# Mutating a minibinder against an archaeal methyltransferase domain-containing protein

Target, a methyltransferase domain-containing protein from Archaea: MFPSDPLQAPLWAVLASLTHARRIMEVGCGHGYTAAVMASAAGPDCCVDTIQEDPDHASLAEQSFEQRGLSARIRVLRGRGQNVLPRLKSRYDIVFPDGDWREYPGYIPYLRRLTRPGSIVVTANLNPLFGGWGGRLPGKQAIQTYLTRLARDPHFRTYVVPGEWH

Starting binder: MLVVTREEAVELIEAYVEAGEDVLVLHVVAVGDPEKIRRILRDNGLASAVSDDDGASEATRRVIERLARRR

In silico complex, binder last:
């Protein structure tokens, strides 16, 4: 598992800005880069909740947000995604799992409650050639289960966007 | 932009994941006007497939079959 690909940051910024996202949920904060980009691109009315299990990484991310002037708009929620998501009461315009693929199927029961019409659940970083995740990772079956179950769900309209994200 | 059925979107996702091909997947909570996301993707030069319950063209099936052959 690694942070978001810098080449994908422009798309994150575009999605947050053009959809006028006001609430964003990221599952897997990393060092805070993606959260900061989305909050900055969407403008002062956008707040980001980002989930981070590792307390040291969470502290580093919070320090980075403070240094960027984003602490009032980005909230670090400490814990594992499956433990945090059930407690959330907000609805989000964008939900972005960005962590361990093996956990993604467990997020499915919460997605309807955490979203509203027009919300986007974003899944990226699927290229094993650039991240080493694909066919050798135990998560390959998990990510396929997650993506295809959501694609079969008539609650969602699915966009499959091939690209060269390198 | 290709319009595909849900089953075809599933097949396409399976092909990309199995082949290890780079792909972005957006699951958008359905609304009456899907054009917002389509426009964003088009304006950024991104080829894409979007699911719809009305069925797929023959061209779409051929694309899916080519990708599935890597399995």
């Amino acid at each position: 598992m690694f942070p978001s690909d810098p080449l994908q940051a422009p798309l994150w910024a575009v999605l947050a800005s053009l959809t006028h996202a006001r609430r964003i949920m990221e599952v897997g904060c990393g060092h805070g880069y993606t959260a900061a980009v989305m909050a900055s691109a969407a403008g002062p009315d956008c707040c980001v909740d980002t989930i981070q299990e590792d307390p040291d990484h969470a502290s580093l991310a919070e320090q980075s947000f403070e240094q960027r002037g984003l602490s009032a708009r980005i909230r670090v929620l400490r814990g594992r995604g499956q433990n945090v998501l059930p407690r959330l009461k907000s609805r989000y315009d964008i939900v972005f799992p960005d962590g361990d693929w093996r956990e993604y199927p467990g997020y499915i029961p919460y997605l309807r409650r955490l979203t509203r019409p027009g919300s986007i659940v974003v899944t990226a970083n699927l290229n094993p050639l650039f991240g080493g995740w694909g066919g050798r990772l135990p998560g390959k079956q998990a990510i396929q289960t997650y993506l295809t179950r959501l694609a079969r769900d008539p609650h969602f309209r699915t966009y499959v966007v091939p690209g060269e994200w390198h | 932009m290709l319009v595909v059925t849900r089953e075809e979107a599933v097949e396409l996702i399976e092909a990309y994941v199995e082949a290890g091909e780079d792909v972005l997947v957006l699951h958008v909570v359905a609304v009456g006007d899907p054009e917002k996301i389509r426009r964003i993707l088009r304006d950024n030069g991104l080829a894409s497939a979007v699911s719809d319950d009305d069925g797929a063209s023959e061209a779409t099936r051929r694309v899916i079959e080519r990708l599935a052959r890597r399995r």

All structures and mutation effects here come from computation, and none has been measured by experiment.

## Glu18 to Tyr, Leu26 to Tyr, Ile40 to Glu

How does the starting binder, our first incumbent, take these mutations in helix 1, strand 2 and helix 2?

Result: Predicted affinity falls sharply, and no reliable pose emerges. In the incumbent, Glu18 forms a salt bridge with the target's Lys140, Leu26 nestles against its Ile120, Val122 and Tyr159, and Ile40 touches its Leu18. Lost charge pairing, crowding or charge beside a hydrophobic residue could each be responsible.

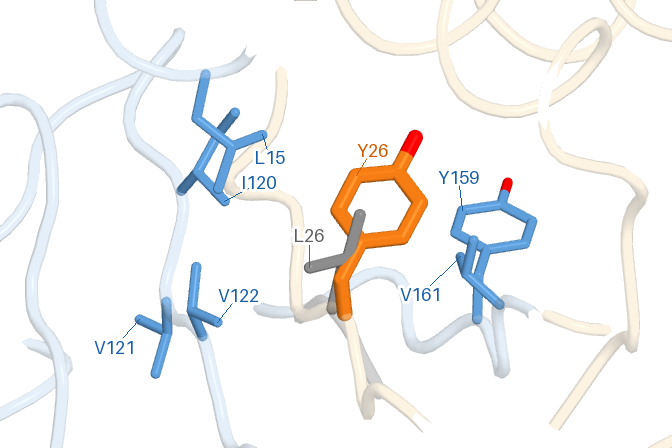
Leu26 to Tyr near the target's Ile120, Val122 and Tyr159, with the old side chain gray, the new one orange and target residues blue. In every panel, a dashed line is a polar contact in that particular model; the text goes by what most predictions agree on, which may be fewer bonds.

## Leu12 to Val, Ile40 to Gly, Ser51 to Gln

What happens when both helices get smaller side chains and strand 3 a longer one?

Result: Computed binding holds level, and the incumbent stays. Val12 reaches the target's Val160, but Gly40 hardly meets its Leu18, and Gln51 loses serine's hydrogen bonds to its Arg157 and Thr158. Gains may be offsetting losses.

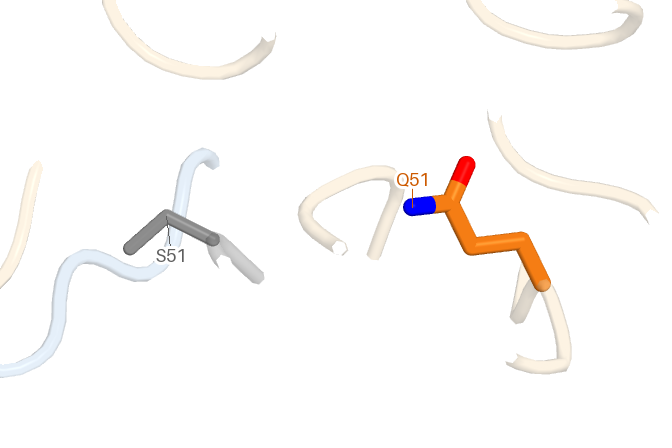
Ser51 to Gln, with the old binder laid onto the new pose and no target residue close enough to draw.

## Leu12 to Met, Val25 to Tyr, Ile37 to Phe

How do larger side chains fare in both helices and strand 2?

Result: The mutant scores far below the incumbent and binds in a different modelled pose. Val25 paired its backbone with the target's Thr123 and touched Leu147, whereas Tyr25 meets Asn127 and Gly163. Met12 reaches the target's Pro162, and Phe37 keeps isoleucine's partners. The ring at 25 may not fit the original strand pairing.

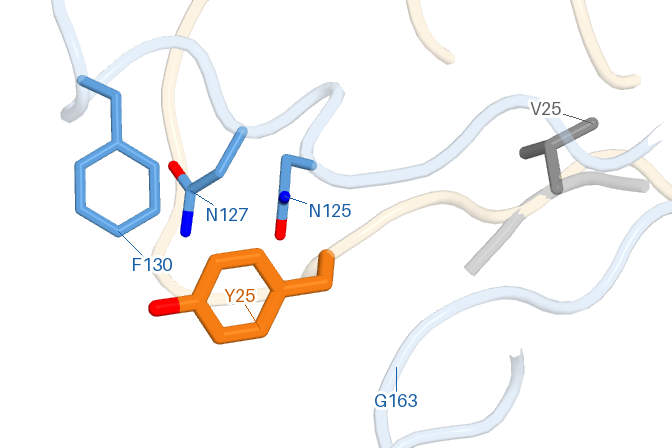
Val25 to Tyr near the target's Asn127 and Gly163, with the old binder laid onto the new pose.

## Gly20 to His, Leu26 to Thr, Pro34 to Glu

What do polar residues do in a loop, strand 2 and helix 2?

Result: Computed binding goes down steeply, leaving no dependable pose. Threonine would cover less of the hydrophobic patch that Leu26 occupies. Pro34 lay against the target's Arg157, while Gly20 only grazed the target, so their replacement may matter through the binder's own shape.

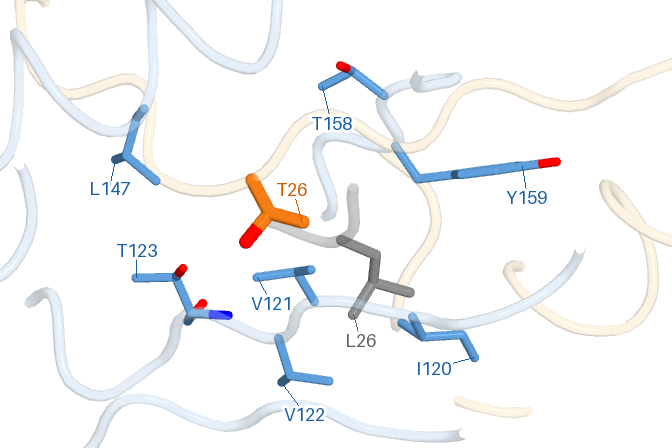
Leu26 to Thr near the target's Ile120, Val122 and Tyr159, with the mutant laid onto the earlier pose.

## Val25 to His, Leu26 to Glu, Arg38 to Met

What if strand 2 turns more polar while helix 2 loses a charge?

Result: Predicted affinity falls a long way, and the pose is uncertain. Met38 removes a positive charge near the target's Arg157, which might help. However, Val25 and Leu26 both faced hydrophobic target residues, and burying polar groups there is probably costly.

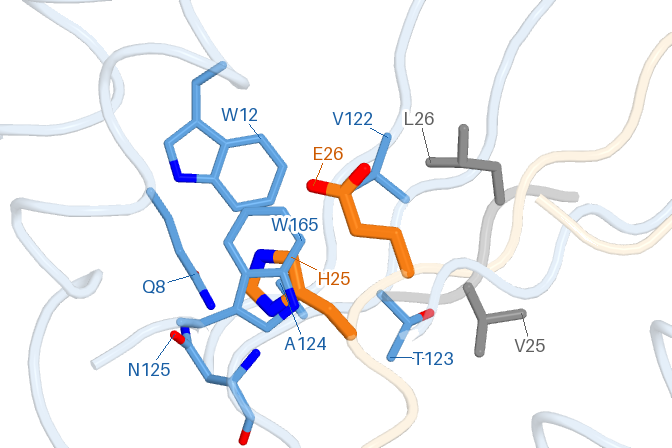
Leu26 to Glu and Val25 to His near the target's Val122, Thr123 and Ala124, with the mutant laid onto the earlier pose.

## Leu24 to Phe, Leu41 to Ala, Leu46 to Ala

Can leucines in strand 2, helix 2 and the following loop be exchanged this way?

Result: This mutant scores below the incumbent, in another pose. Leu24 paired with the target's Val161, but Phe24 pairs with Ser119 and Val121, suggesting that the strand has slipped. Both alanines give up leucine's packing on that same Val161.

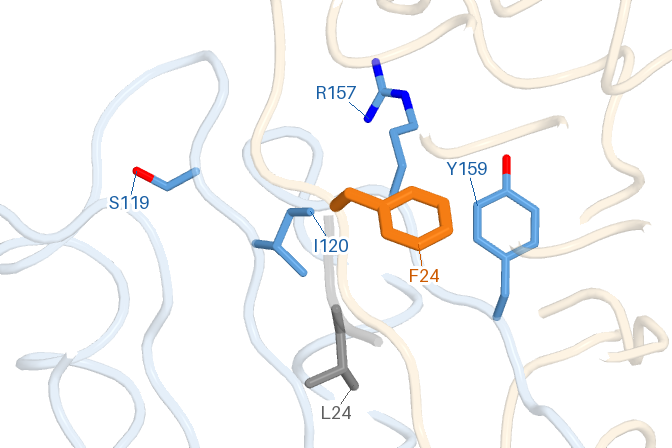
Leu24 to Phe near the target's Ser119, Ile120 and Tyr159, with the old binder laid onto the new pose.

## Arg6 to Tyr, Ile13 to Gln, His27 to Arg

How do these mutations in helix 1 and strand 2 affect the complex?

Result: Computed binding goes far down, with no trustworthy pose. Arg6 donated hydrogen bonds to the target's backbone around Asp153, and Ile13 and His27 both rested on its Leu147. A long, charged arginine plausibly suits that hydrophobic spot poorly, though any of the mutations could be responsible.

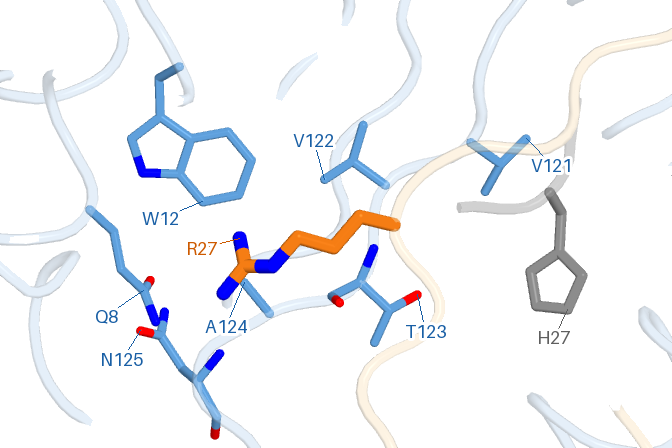
His27 to Arg near the target's Val121, Val122 and Thr123, with the mutant laid onto the earlier pose.

## Asp22 to Glu, His27 to Asn, Ala30 to Gly

What follows from changing strand 2 and the loops at either end?

Result: Predicted affinity rises, and this mutant becomes the incumbent. Asn27 gives up histidine's contacts with the target's Leu147 but keeps the backbone bond to Val121 and gains a hydrogen bond to Thr158. Glu22 trades the target's Asn127 and Trp165 for backbone pairing with Gly163, while Gly30 still bonds to its His155. Longer pairing and a compact polar residue at 27 may both contribute.

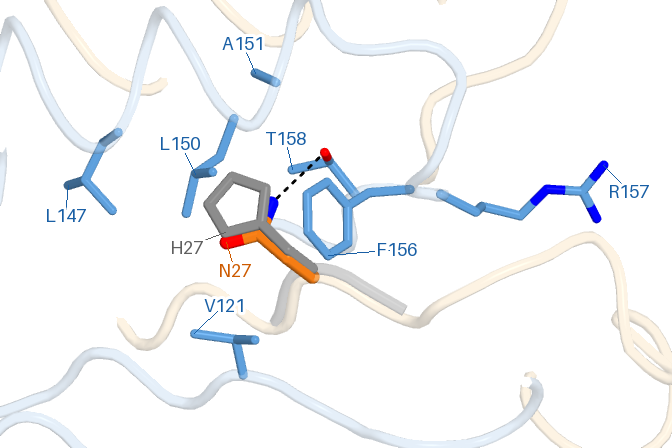
His27 to Asn among the target's Leu150, Phe156 and Thr158.

## Val23 to Asp, Leu26 to Ile, Ala49 to Ile

How does the new incumbent respond to mutations in strands 2 and 3?

Result: The mutant scores far below it and finds no convincing pose. Asp23 brings charge where valine touched the target's Leu126, and Ile49 adds bulk where alanine paired with its Val160. Even isoleucine may fit differently from Leu26, but this mutant cannot isolate that effect.

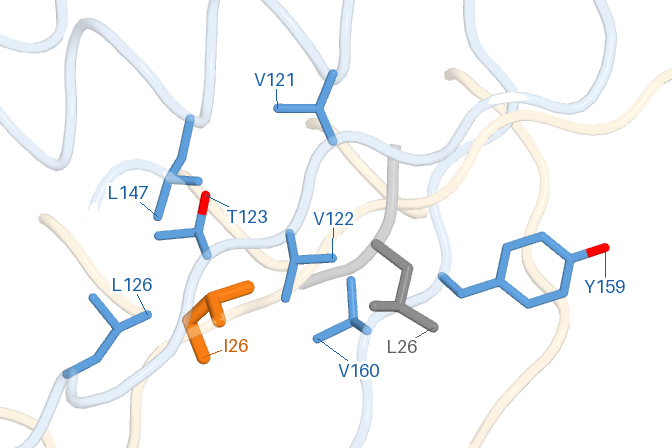
Leu26 to Ile near the target's Val122 and Tyr159, with the mutant laid onto the earlier pose.

## Leu12 to Tyr, Glu22 to Lys, Leu41 to Val

What does a charge reversal in a loop do alongside size changes in both helices?

Result: Computed binding goes down. Lys22 keeps the backbone bond to the target's Gly163 and touches Trp165, and Tyr12 leans on its Val160. Val41 no longer reaches the target's Tyr159, so the shorter side chain is one plausible cause.

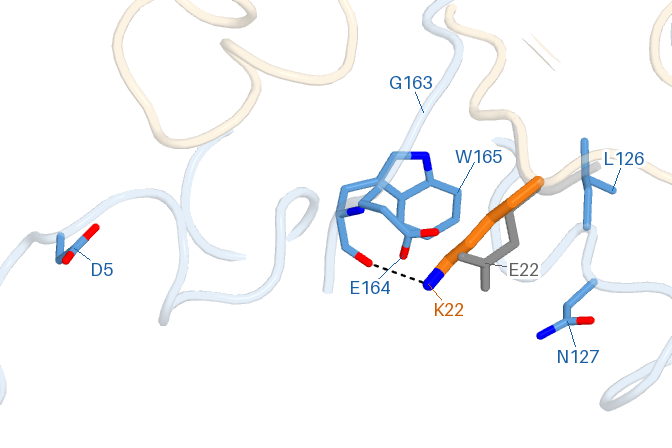
Glu22 to Lys near the target's Gly163, Glu164 and Trp165.

## Ala9 to Pro, Ile37 to Leu

What comes of a proline in helix 1 and a leucine in helix 2?

Result: Predicted affinity falls as the pose shifts. Leu37 touches the target's Tyr159 just as isoleucine did. Pro9 picks up the target's Leu147, Thr148 and Ala151, but the binder's Arg6 loses its hold on Arg152, Asp153 and Pro154.

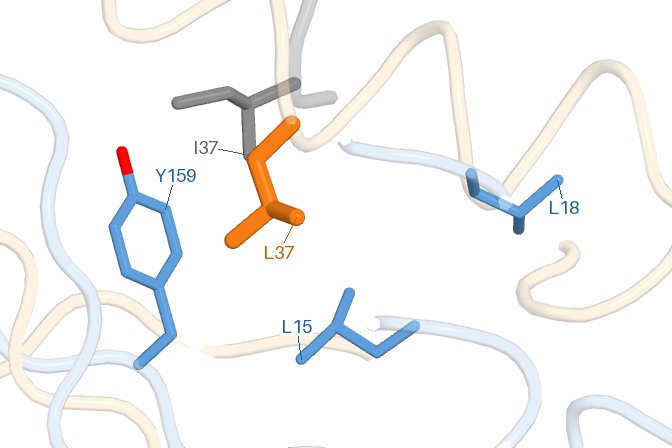
Ile37 to Leu near the target's Leu15, Leu18 and Tyr159.

## Glu7 to Gln, Ala9 to Pro

How does that proline fare with a different partner in helix 1?

Result: Again the mutant scores below the incumbent. Gln7 forfeits the salt bridge to the target's Arg152, the pose shifts, and the binder's Arg6 loses the same contacts. The repetition suggests that proline, which cannot donate a backbone hydrogen bond, disturbs the helix's placement.

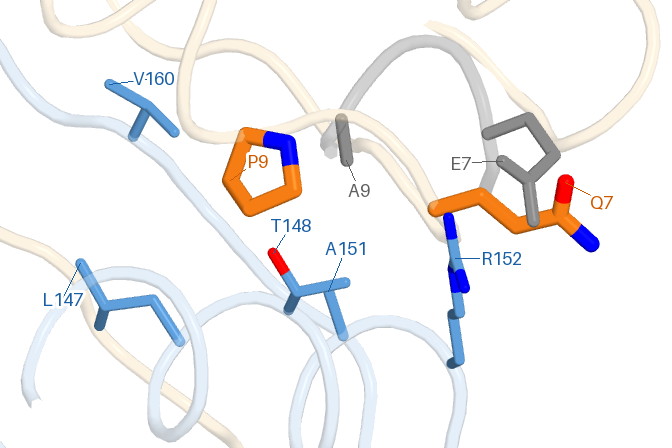
Ala9 to Pro and Glu7 to Gln near the target's Leu147, Ala151 and Arg152.

## Val28 to Gln, Leu41 to Ile

What about an amide in strand 2 and an isomer swap in helix 2?

Result: Predicted affinity is essentially unchanged, so neither mutation is kept. Gln28 retains backbone pairing with the target's Arg157 and hydrogen bonds to Tyr159 where valine packed. Ile41 touches the target's Tyr159 and Val161, apparently supplying reach that alanine and valine lack.

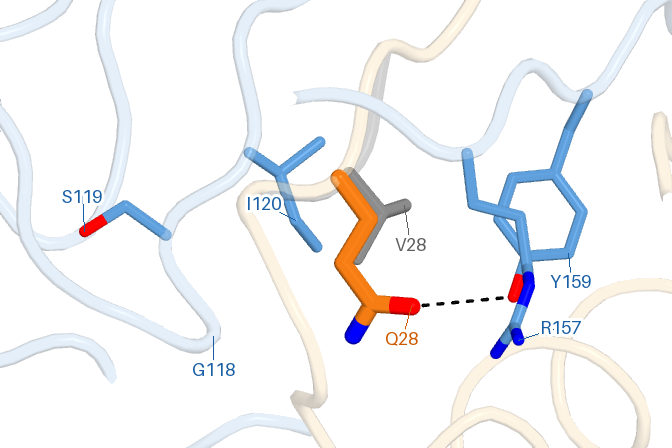
Val28 to Gln near the target's Ile120, Arg157 and Tyr159.

## Val10 to Gln, Ala47 to Phe

Do larger residues in helix 1 and the loop before strand 3 make a difference?

Result: The mutant scores level with the incumbent, which stays. Gln10 adds a hydrogen bond to the target's Arg152, and Phe47 settles on its Pro162. These extra contacts bring no evident benefit.

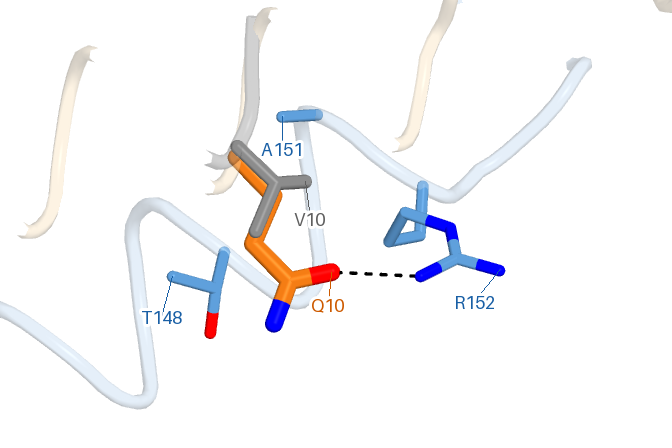
Val10 to Gln beside the target's Thr148, Ala151 and Arg152.

## Val10 to Met, Ile13 to Val, Glu21 to Lys

What if helix 1 redistributes its bulk and the next loop reverses a charge?

Result: Computed binding barely moves, and the mutations are dropped. Met10 reaches the target's Leu147 as Val13 lets go of it, perhaps compensating. The pose shifts and the binder's Glu7 loses its salt bridge, while position 21 remains at the fringe.

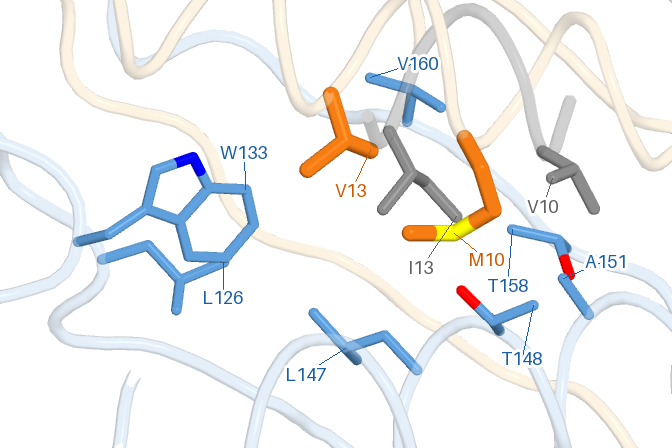
Ile13 to Val and Val10 to Met near the target's Leu147, Thr148 and Val160.

## Glu14 to Asn, Ser48 to Met, Asp52 to Tyr

How do mutations in helix 1, strand 3 and the loop beyond it play out?

Result: Predicted affinity stays about the same, as does the incumbent. Asn14 loosens contact with the target's Thr148 and Met48 leaves its Val161, while Tyr52 comes to rest on its Arg157. These small changes may cancel.

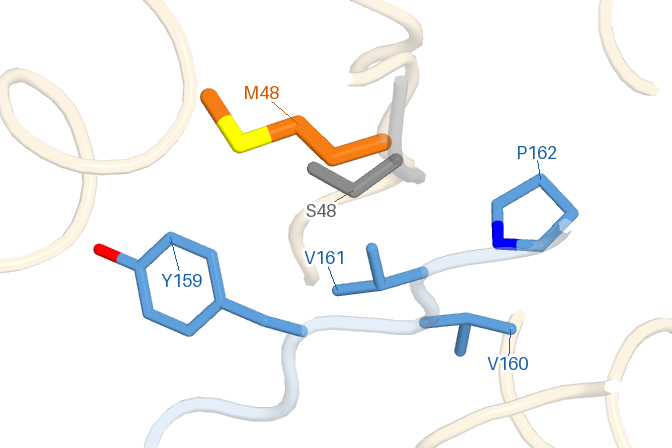
Ser48 to Met near the target's Val160, Val161 and Pro162.

## Leu24 to Met, Ile40 to Val

What happens with different hydrophobic residues in strand 2 and helix 2?

Result: Computed binding goes up, and both mutations are carried forward. Met24 keeps the backbone pairing with the target's Val161 and exchanges contact with Trp165 for Val122. Val40 touches the target's Val14 as well as Leu18. Flexible methionine may fit where rigid phenylalanine does not, although the credit cannot be divided between the mutations.

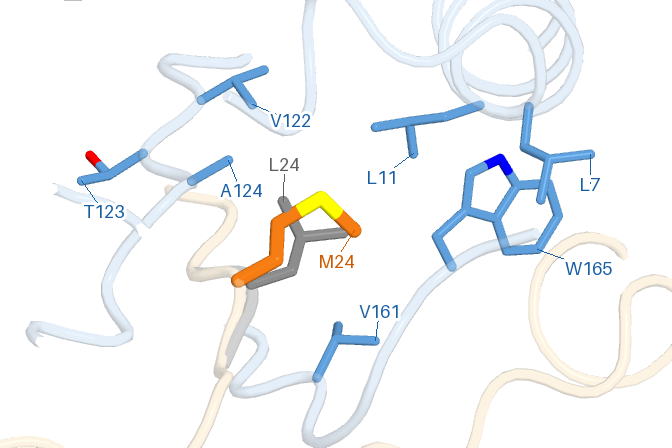
Leu24 to Met among the target's Leu11, Val122, Ala124 and Val161.

## What this target wants from a binder

The best design overall combines Asp22 to Glu, Leu24 to Met, His27 to Asn, Ala30 to Gly and Ile40 to Val. It scores far above the starting binder, with a confidently predicted interface.

Final binder: MLVVTREEAVELIEAYVEAGEEVMVLNVVGVGDPEKIRRVLRDNGLASAVSDDDGASEATRRVIERLARRR

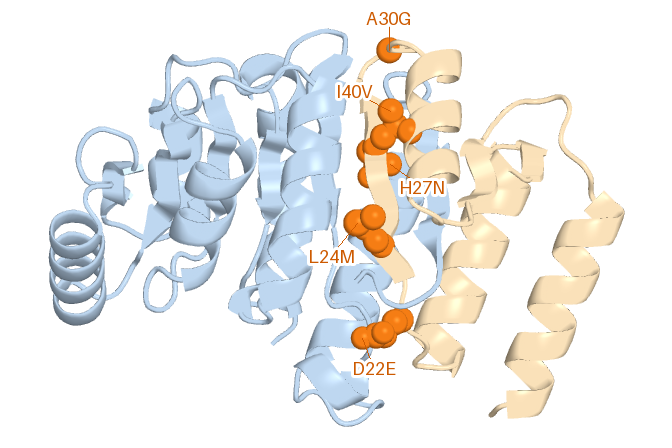
The final complex, with the target pale blue, the binder pale orange and side chains that differ from the start as orange spheres.

The predictions favor a binder strand, roughly residues 22 to 30, whose backbone pairs with the target on both sides, along Gly118 to Thr123 and His155 to Gly163. Binder residues 49 to 51 add pairing with the target's Thr158 and Val160.

On the central strand, the favored side chains are hydrophobic and non-aromatic: Val23, Met24, Val25, Leu26 and Val29. Compact, polar Asn27 bonds to the target's Thr158. The binder's helices supply hydrophobic cover through Ile13, Ile37 and Val40, and salt bridges from Glu7 and Glu18 to the target's Arg152 and Lys140. Binder positions 10, 14, 28 and 47 appear more tolerant.

The predictions argue against rings at binder positions 24 to 26, charges at 23, 26 or 27, proline at 9 and short side chains at 41. Every mutant replacing Leu26 scores far lower, so leucine is the safest choice there. Because the mutations come in groups, each of these preferences remains an inference.